The surface this nanobody covers is a helix running into a proline-containing loop, with a second, positively charged helical patch alongside. The target is a fluoroacetyl-CoA-specific thioesterase-like domain-containing protein from Bacillota.

Target sequence: MEDLKVGLTAAKTVTVGRDDLAVHVGSGDAEVYATPKLVNLIESVSASLVLEHLSDPELTSVGTLVNISHLAATPEGMKVTAEVEITEVDGRRIVFSVTARDEKDLICKGTHERFVVARTKFISKAKAKLN

Starting nanobody: EVQLVESGGGLVQTGDSLRLSCAASGSTSGIYQMAWFRQAPGKQRELVARVVSGYGGFYADFAKVRFTISRDTAKQTVYLQMSSLRPEDTAVYYCAVFLDDGAYWGQGTQVTVSS

Predicted starting complex, target first:
């Protein structure tokens, strides 16, 4: 892959909204930042880092593994920052180390994996399952 | 089928600004990426900037400071705001849009920057 290499980093910050709470996402009944939304944040920042370093408009990436611990609760209104670093590039496979913090604590630690794919071919293969 | 109408190119002086526009029409509901490329004489076509649905803009290194890409989704139009133009920005600028069935390309608009 073009400019993808070990050591590239990115960060993204969101403010926890009402629609990000577990009770409203449907992942539980607590009024705290939902684990699926934390996963979404991690995938969003990781995918964006890959897109920034791909010059071929036909290439994209897809998530293949999320292996994280959600270590602490975050209330509505608080900011969460996810940080990722590329730790391996093995052909089309990309491995990230992941952390996230709210305004007080470390709330996430783990890894994420993505694969670089040709978007049109990948989608066509998936759609072929409808036959 | 998607049709592209490009505008905004021309002859300008070093330091000037230009705004390129590219309006997409036809079967546009599946456009997931819109981009500007450029090709100078004797050089390969190169990405200038792109906007991908769900993400912001992405830029080549030479464009990161001076150029801004934006998309008006309601009009299916992509813009390239070019500032502080230099003679090395002289090129034909191409609009491209990307859908599941492939890419559609504009015919290009000439940008010429005189010293």
């Amino acid at each position: 892959m073009e400019d993808l290499k070990v050591g590239l980093t990115a960060a993204k910050t969101v403010t926890v909204g009402r629609d990000d709470l577990a009770v409203h996402v449907g992942s539980g009944d607590a009024e705290v930042y939902a684990t699926p939304k934390l996963v979404n944040l991690i995938e969003s920042v990781s995918a964006s880092l890959v897109l920034e370093h791909l010059s071929d408009p036909e290439l994209t990436s897809v998530g293949t593994l999320v292996n994280i611990s959600h270590l602490a609760a975050t209330p509505e209104g608080m900011k969460v920052t996810a940080e990722v670093e590329i730790t391996e590039v093995d052909g089309r496979r990309i491995v990230f180390s992941v952390t996230a913090r709210d305004e007080k604590d470390l709330i996430c630690k783990g890894t994420h994996e993505r694969f670089v794919v040709a978007r049109t071919k990948f989608i066509s293969k998936a759609k072929a399952k409808l036959n | 089928e998607v049709q592209l109408v490009e505008s905004g190119g021309g002859l300008v002086q070093t330091g000037d600004s230009l705004r390129l526009s590219c309006a997409a029409s036809g079967s546009t509901s599946g456009i997931y990426q819109m981009a500007w490329f450029r090709q100078a004489p004797g050089k390969q076509r190169e990405l200038v900037a792109r906007v991908v649905s769900g993400y912001g803009g992405f830029y080549a290194d030479f464009a990161k400071v001076r150029f801004t890409i934006s998309r008006d989704t309601a009009k299916q139009t992509v813009y390239l705001q070019m500032s502080s133009l230099r003679p090395e920005d002289t090129a034909v600028y191409y609009c491209a849009v990307f859908l599941d069935d492939g890419a559609y390309w504009g015919q290009g608009t000439q940008v010429t920057v005189s010293s």

Numbering is sequential along each chain and follows no antibody scheme. All the structures and binding effects here are computed, and none is measured in a lab.

At the start, the binder's CDR2 lays Tyr55 and Phe58 along the target helix around Ser48 and Leu51, while its Arg50 hydrogen bonds to the backbone of target Leu51 and Leu54. Binder Gln33, Phe37 and Phe98 gather around the target's loop residue Pro57. On the basic patch, binder Tyr32 rests against Arg119, and binder Asp100 forms salt bridges with Arg119 and Lys127. Each mutant is built on, and compared with, the best design so far, which I call the working design.

With Y55F and F98Y together, the binder's predicted hold on the target tightens. Phe55 in CDR2 covers target Ala47, Ser48 and Leu51 just as the tyrosine does, so the hydroxyl looks dispensable on this largely nonpolar spot. In CDR3, Tyr98 keeps the contact with target Pro57 and also reaches Glu58. This mutant can't divide the credit between the changes, and both go into the working design.

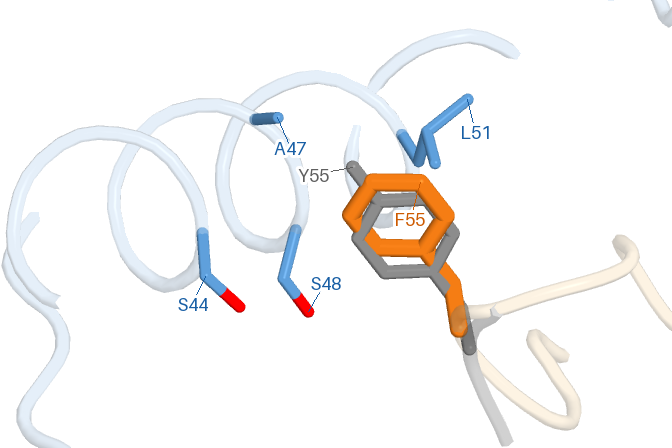
Y55F beside target Ser44, Ala47, Ser48 and Leu51, with the old side chain in gray, the new one in orange and the target's residues in blue. Only one of the repeated predictions is pictured each time, with dashes for its possible hydrogen bonds; the text follows the consensus of the predictions, so the two can differ.

For Y32Q in CDR1, the predicted call is reduced binding. The tyrosine ring lies against target Arg119, whereas the glutamine finds no lasting partner. Aromatic rings often pair well with arginine, so losing that contact is a tempting explanation, though only an inference. Tyr32 stays.

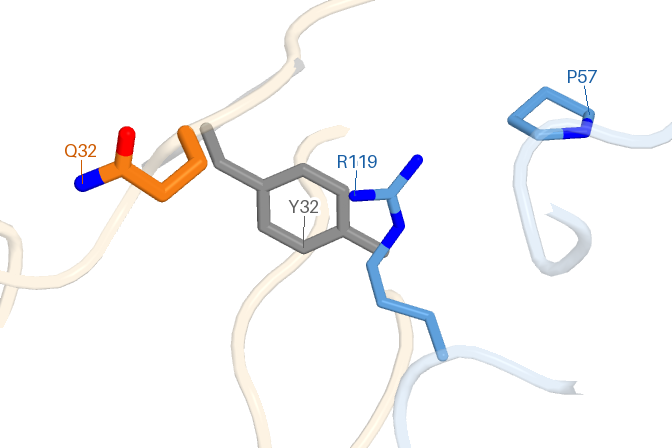
Y32Q with target Pro57 and Arg119.

Y32R, at the same position, appears to boost binding in the model. Arg32 also gives up the contact with target Arg119 and gains no steady replacement, so that loss alone can't account for the glutamine result. The contacts don't explain why arginine does better. It joins the working design.

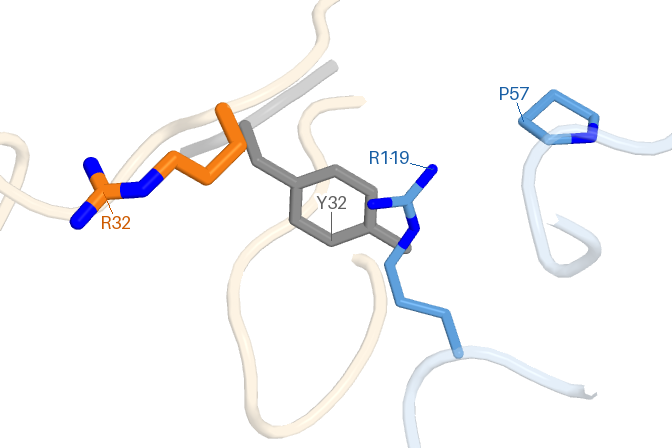
Y32R with target Pro57 and Arg119.

With Y98M and D101Y, both in CDR3, the computed hold loosens sharply. Met98 still meets target Pro57 but no longer reaches Glu58, and Tyr101 only grazes target Thr120, as the aspartate does. Next door, binder Asp100 loses its salt bridge to Lys127. The pair may unsettle the loop that presents this charge, and neither change is kept.

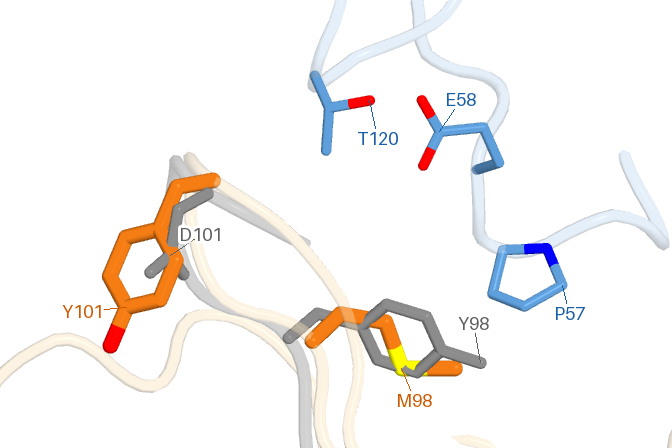
Y98M and D101Y with target Pro57, Glu58 and Thr120.

Take Y98F by itself, and the prediction is weaker binding. This reversion removes only a hydroxyl: the ring stays on target Pro57, but the contact with Glu58 goes. That suggests the polar tip is useful next to the acidic residue, and that F98Y contributes to the first mutant's gain. Tyr98 remains.

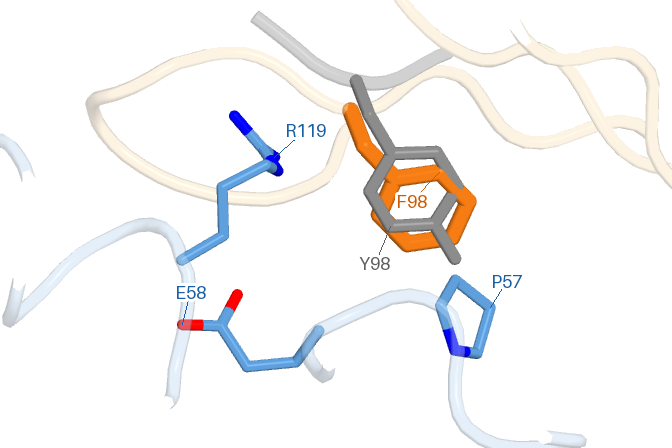
Y98F with target Pro57, Glu58 and Arg119.

Y98W with D101S appears to compromise predicted binding. Trp98 sits on target Pro57 and hydrogen bonds to Glu58, while Ser101 loses the faint touch on target Thr120. Binder Arg50 also ends up near target Arg119, an unfavorable meeting of positive charges. Reaching Glu58 evidently doesn't guarantee a gain, though the blame can't be put on either change alone. Both are dropped.

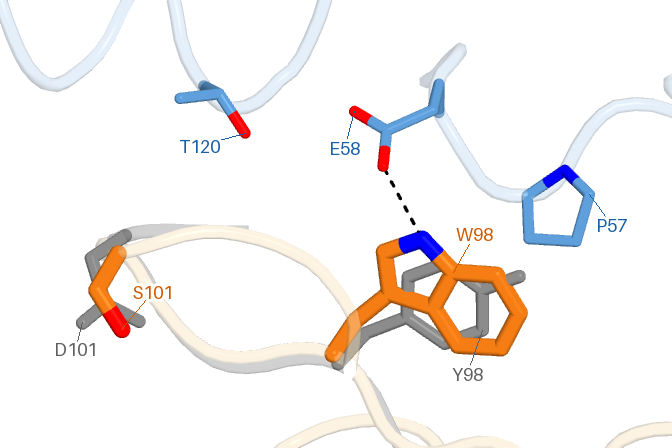
Y98W and D101S with target Pro57, Glu58 and Thr120.

With F55K, the modelled grip becomes far weaker. In the working design, Phe55 spreads over target Ser44, Ala47, Ser48 and Leu51, but the lysine mutant has no reliable placement on the target. A flexible, charged side chain is probably a poor substitute for a flat ring on this uncharged stretch of helix, so Phe55 stays.

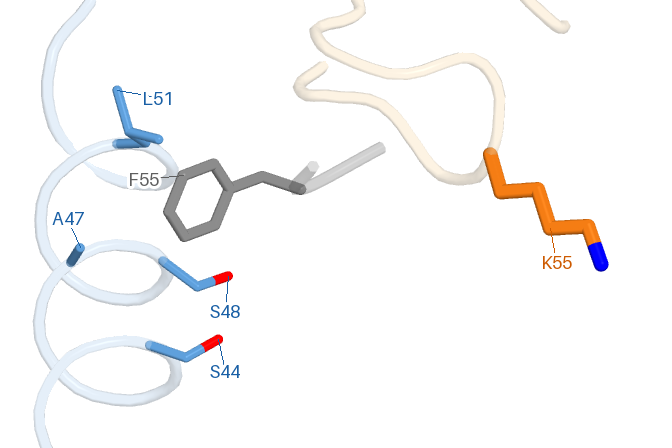
F55K laid onto the earlier design's pose, with target Ser44, Ala47, Ser48 and Leu51.

For F58K plus D100W, the call is a large drop in predicted binding. The pair removes the CDR2 ring lying on target Ser48, Leu51 and Glu52, along with the CDR3 acid that touches Ile123 and pairs with Lys127. No trustworthy bound structure emerges, so there are no new contacts to read. Either loss could be responsible, and the mutant is set aside.

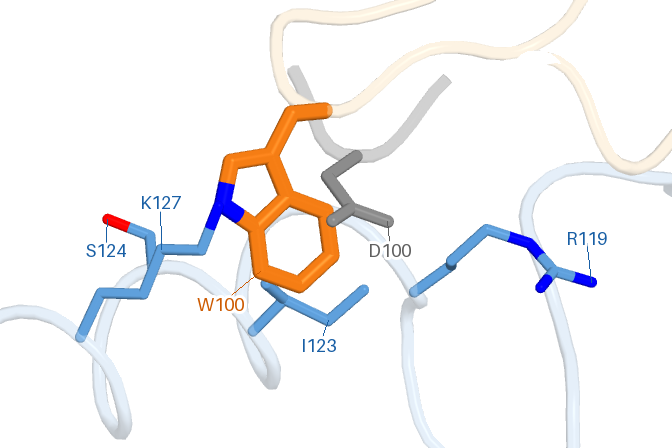
D100W laid onto the earlier design's pose, with target Arg119, Ile123, Ser124 and Lys127.

F58V with G102R appears to hurt binding badly in the model, which can't place this mutant with confidence. Valine is hydrophobic but probably too short to cover the helix as Phe58 does. In CDR3, Gly102 only skims target Thr120, and arginine there would bring bulk and positive charge toward a basic patch. Neither change carries forward.

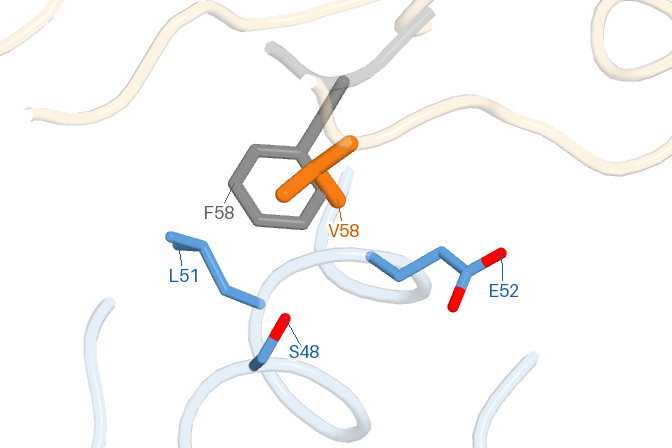
F58V with target Ser48, Leu51 and Glu52.

With Y98E and D100E, the predicted hold is much looser and the binding position becomes uncertain. Glu98 would replace the ring on target Pro57 with a negative charge close to Glu58. Glu100 keeps the charge that suits target Lys127 but extends it by a carbon. The first looks the harsher change chemically, although this pair doesn't test that. Both are discarded.

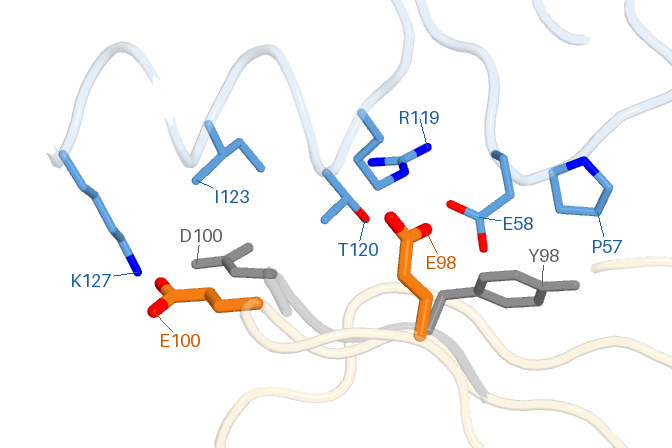
Y98E and D100E laid onto the earlier design's pose, with target Pro57, Glu58, Arg119, Ile123 and Lys127.

F55L comes back with greatly reduced predicted binding and no dependable pose. This single change is instructive because leucine keeps the position nonpolar. Hydrophobicity alone seems insufficient, and the shallow surface from target Ser44 to Leu51 probably needs the breadth of the ring. The working design keeps phenylalanine.

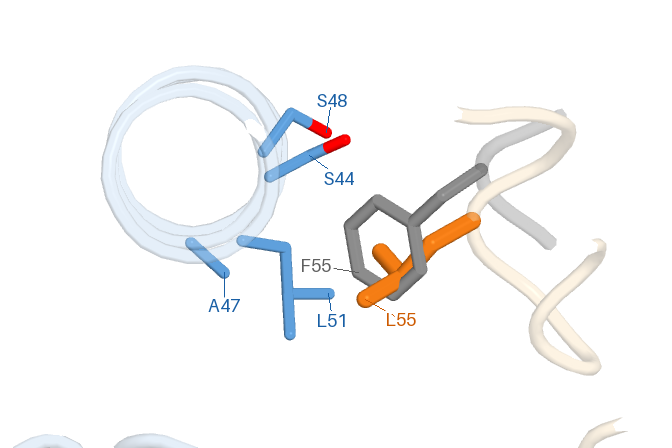
F55L with target Ser44, Ala47, Ser48 and Leu51.

F58W with G102M appears to weaken computed binding severely, again without a convincing bound arrangement. Tryptophan may be too large for the place Phe58 takes over target Ser48, Leu51 and Glu52. Methionine, meanwhile, removes a glycine whose flexibility CDR3 may rely on near target Thr120. The effects can't be separated, and neither change is kept.

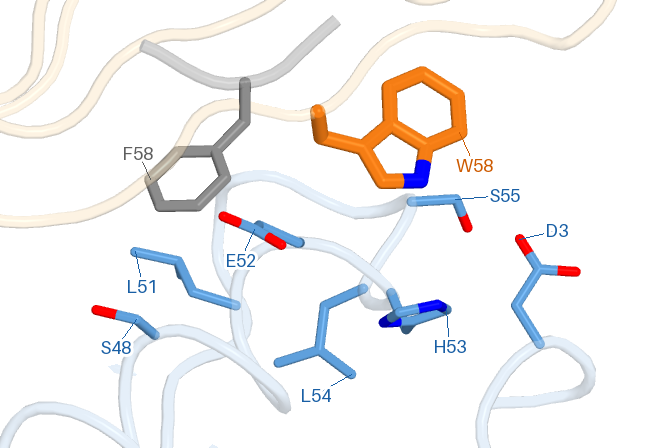
F58W with target Ser48, Leu51, Glu52, His53, Leu54 and Ser55.

With F55I and Y98R, the modelled hold loosens greatly and no clear pose is found. Branched isoleucine lacks the flat face that Phe55 offers the target helix, echoing the leucine result. Arg98 could in principle pair with target Glu58, but it gives up the ring on Pro57 and would sit near Arg119. The working design is unchanged.

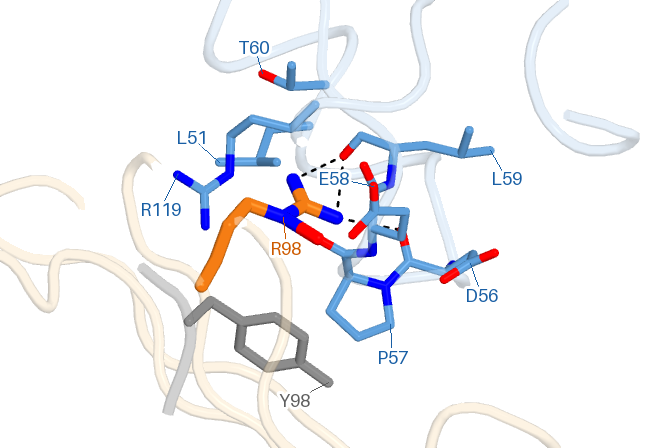
Y98R with target Asp56, Pro57, Glu58, Leu59 and Arg119.

For F58W paired with D100E, the prediction is much weaker binding. Trp58 leaves target Ser48 and Leu51 and lies instead on Glu52, His53, Leu54 and Ser55, toward the loop. Glu100 preserves the salt bridge to target Lys127 but loses Ile123. Both side chains keep their chemical class while giving up nonpolar contacts, which suggests that exact size matters at one or both sites. Neither is adopted.

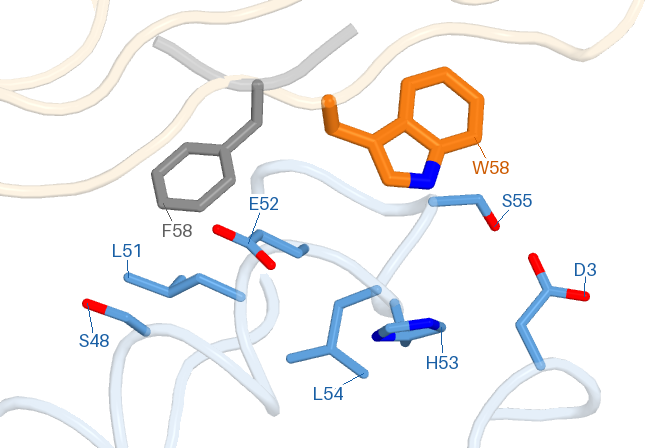
F58W with target Ser48, Leu51, Glu52, His53, Leu54 and Ser55.

A103R in CDR3 appears to compromise binding heavily in the prediction. Alanine only brushes target Glu58, and arginine does no more, forming no salt bridge despite the opposite charge. The contacts don't account for so large a loss. Ala103 stays.

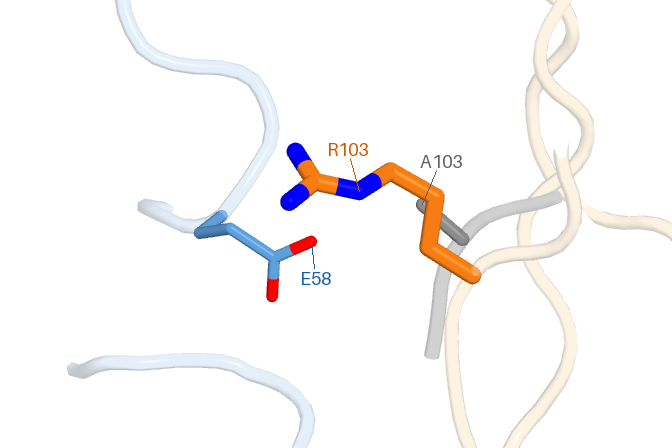
A103R with target Glu58.

With F55H and Y98W, the expected hold slackens considerably. His55 still touches target Ser44, Ala47 and Leu51 and now hydrogen bonds to Ser48. Trp98 contacts target Pro57 and Arg119 and hydrogen bonds to Glu58, and binder Val52 settles against Leu51. The interface looks richer, but the smaller, polar histidine may cover the helix poorly, or tryptophan may crowd its site. Both changes are left behind.

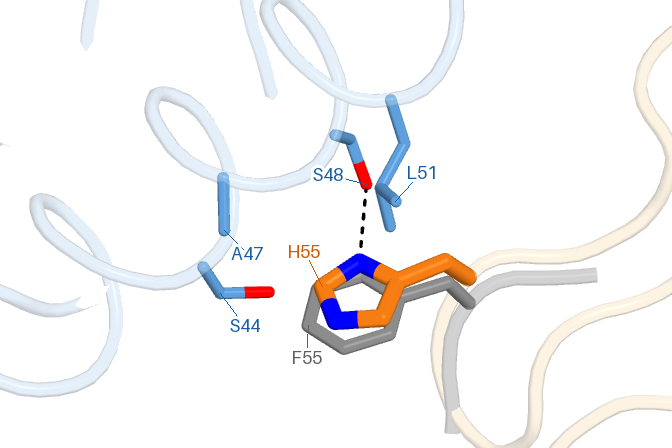
F55H with target Ser44, Ala47, Ser48 and Leu51.

For V52P with D100T, the call is far poorer predicted binding, with no settled placement. Binder Val52 has little contact with target Leu51, but proline could distort the CDR2 backbone leading to Phe55 and Phe58. Threonine at 100 removes the charge that pairs with target Lys127. Either could be costly, and neither is retained.

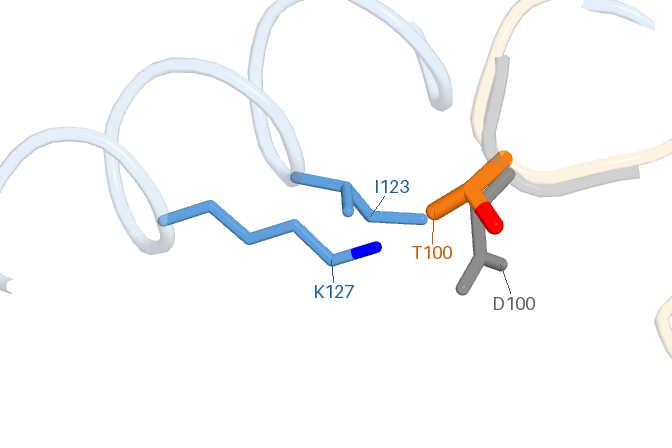
D100T laid onto the earlier design's pose, with target Ile123 and Lys127.

G57A with D101E appears to boost binding in the model. CDR2 position 57 has no steady contact with the target as either glycine or alanine, and Glu101 only grazes target Thr120, as the aspartate does. Alanine might stiffen the loop, and glutamate keeps a negative charge near the basic patch, but these contacts don't explain the gain. Both changes enter the working design.

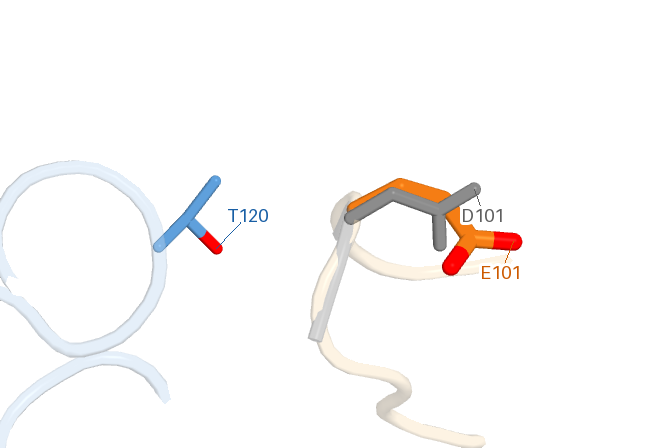
D101E with target Thr120.

That makes the best design overall the one carrying Y32R, Y55F, G57A, F98Y and D101E. It is predicted to bind far better than the starting nanobody, with moderate confidence in the modelled interface.

Final sequence: EVQLVESGGGLVQTGDSLRLSCAASGSTSGIRQMAWFRQAPGKQRELVARVVSGFGAFYADFAKVRFTISRDTAKQTVYLQMSSLRPEDTAVYYCAVYLDEGAYWGQGTQVTVSS

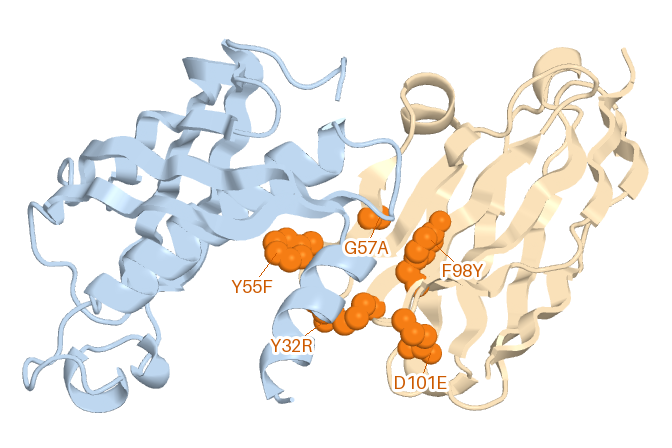
The final complex, with the target in pale blue, the binder in pale orange and the side chains that differ from the start as orange spheres.

So what does this target want? On its first helix, the predictions favor six-membered aromatic rings: binder Phe55 over Ala47, Ser48 and Leu51, and binder Phe58 over Leu51 and Glu52. The evidence is firmest at 55, where lysine and leucine each do much worse alone. Every replacement at 58 also fares badly, but always alongside another change.

Around the target's Pro57, the final model uses binder Gln33, Phe37, Arg50 and Tyr98, with Gln33 and Arg50 also hydrogen bonding to the target backbone. Tyrosine is favored over phenylalanine at 98, although its Glu58 contact is absent from the final model. From the framework, Leu47 rests on target Ser55 and Lys64 forms a salt bridge with target Glu52, and neither is varied here.

On the basic patch, the predictions favor a short acid at binder position 100, where aspartate pairs with Arg119 and Lys127 and lies against Ile123, though its replacements too come only in pairs. Arg32 and the Ala57 and Glu101 combination are favored for reasons their contacts don't reveal. The predictions argue against trading the interface rings for aliphatic, charged or bulkier side chains, putting arginine at 103, and assuming that an extra hydrogen bond makes up for a poorer fit.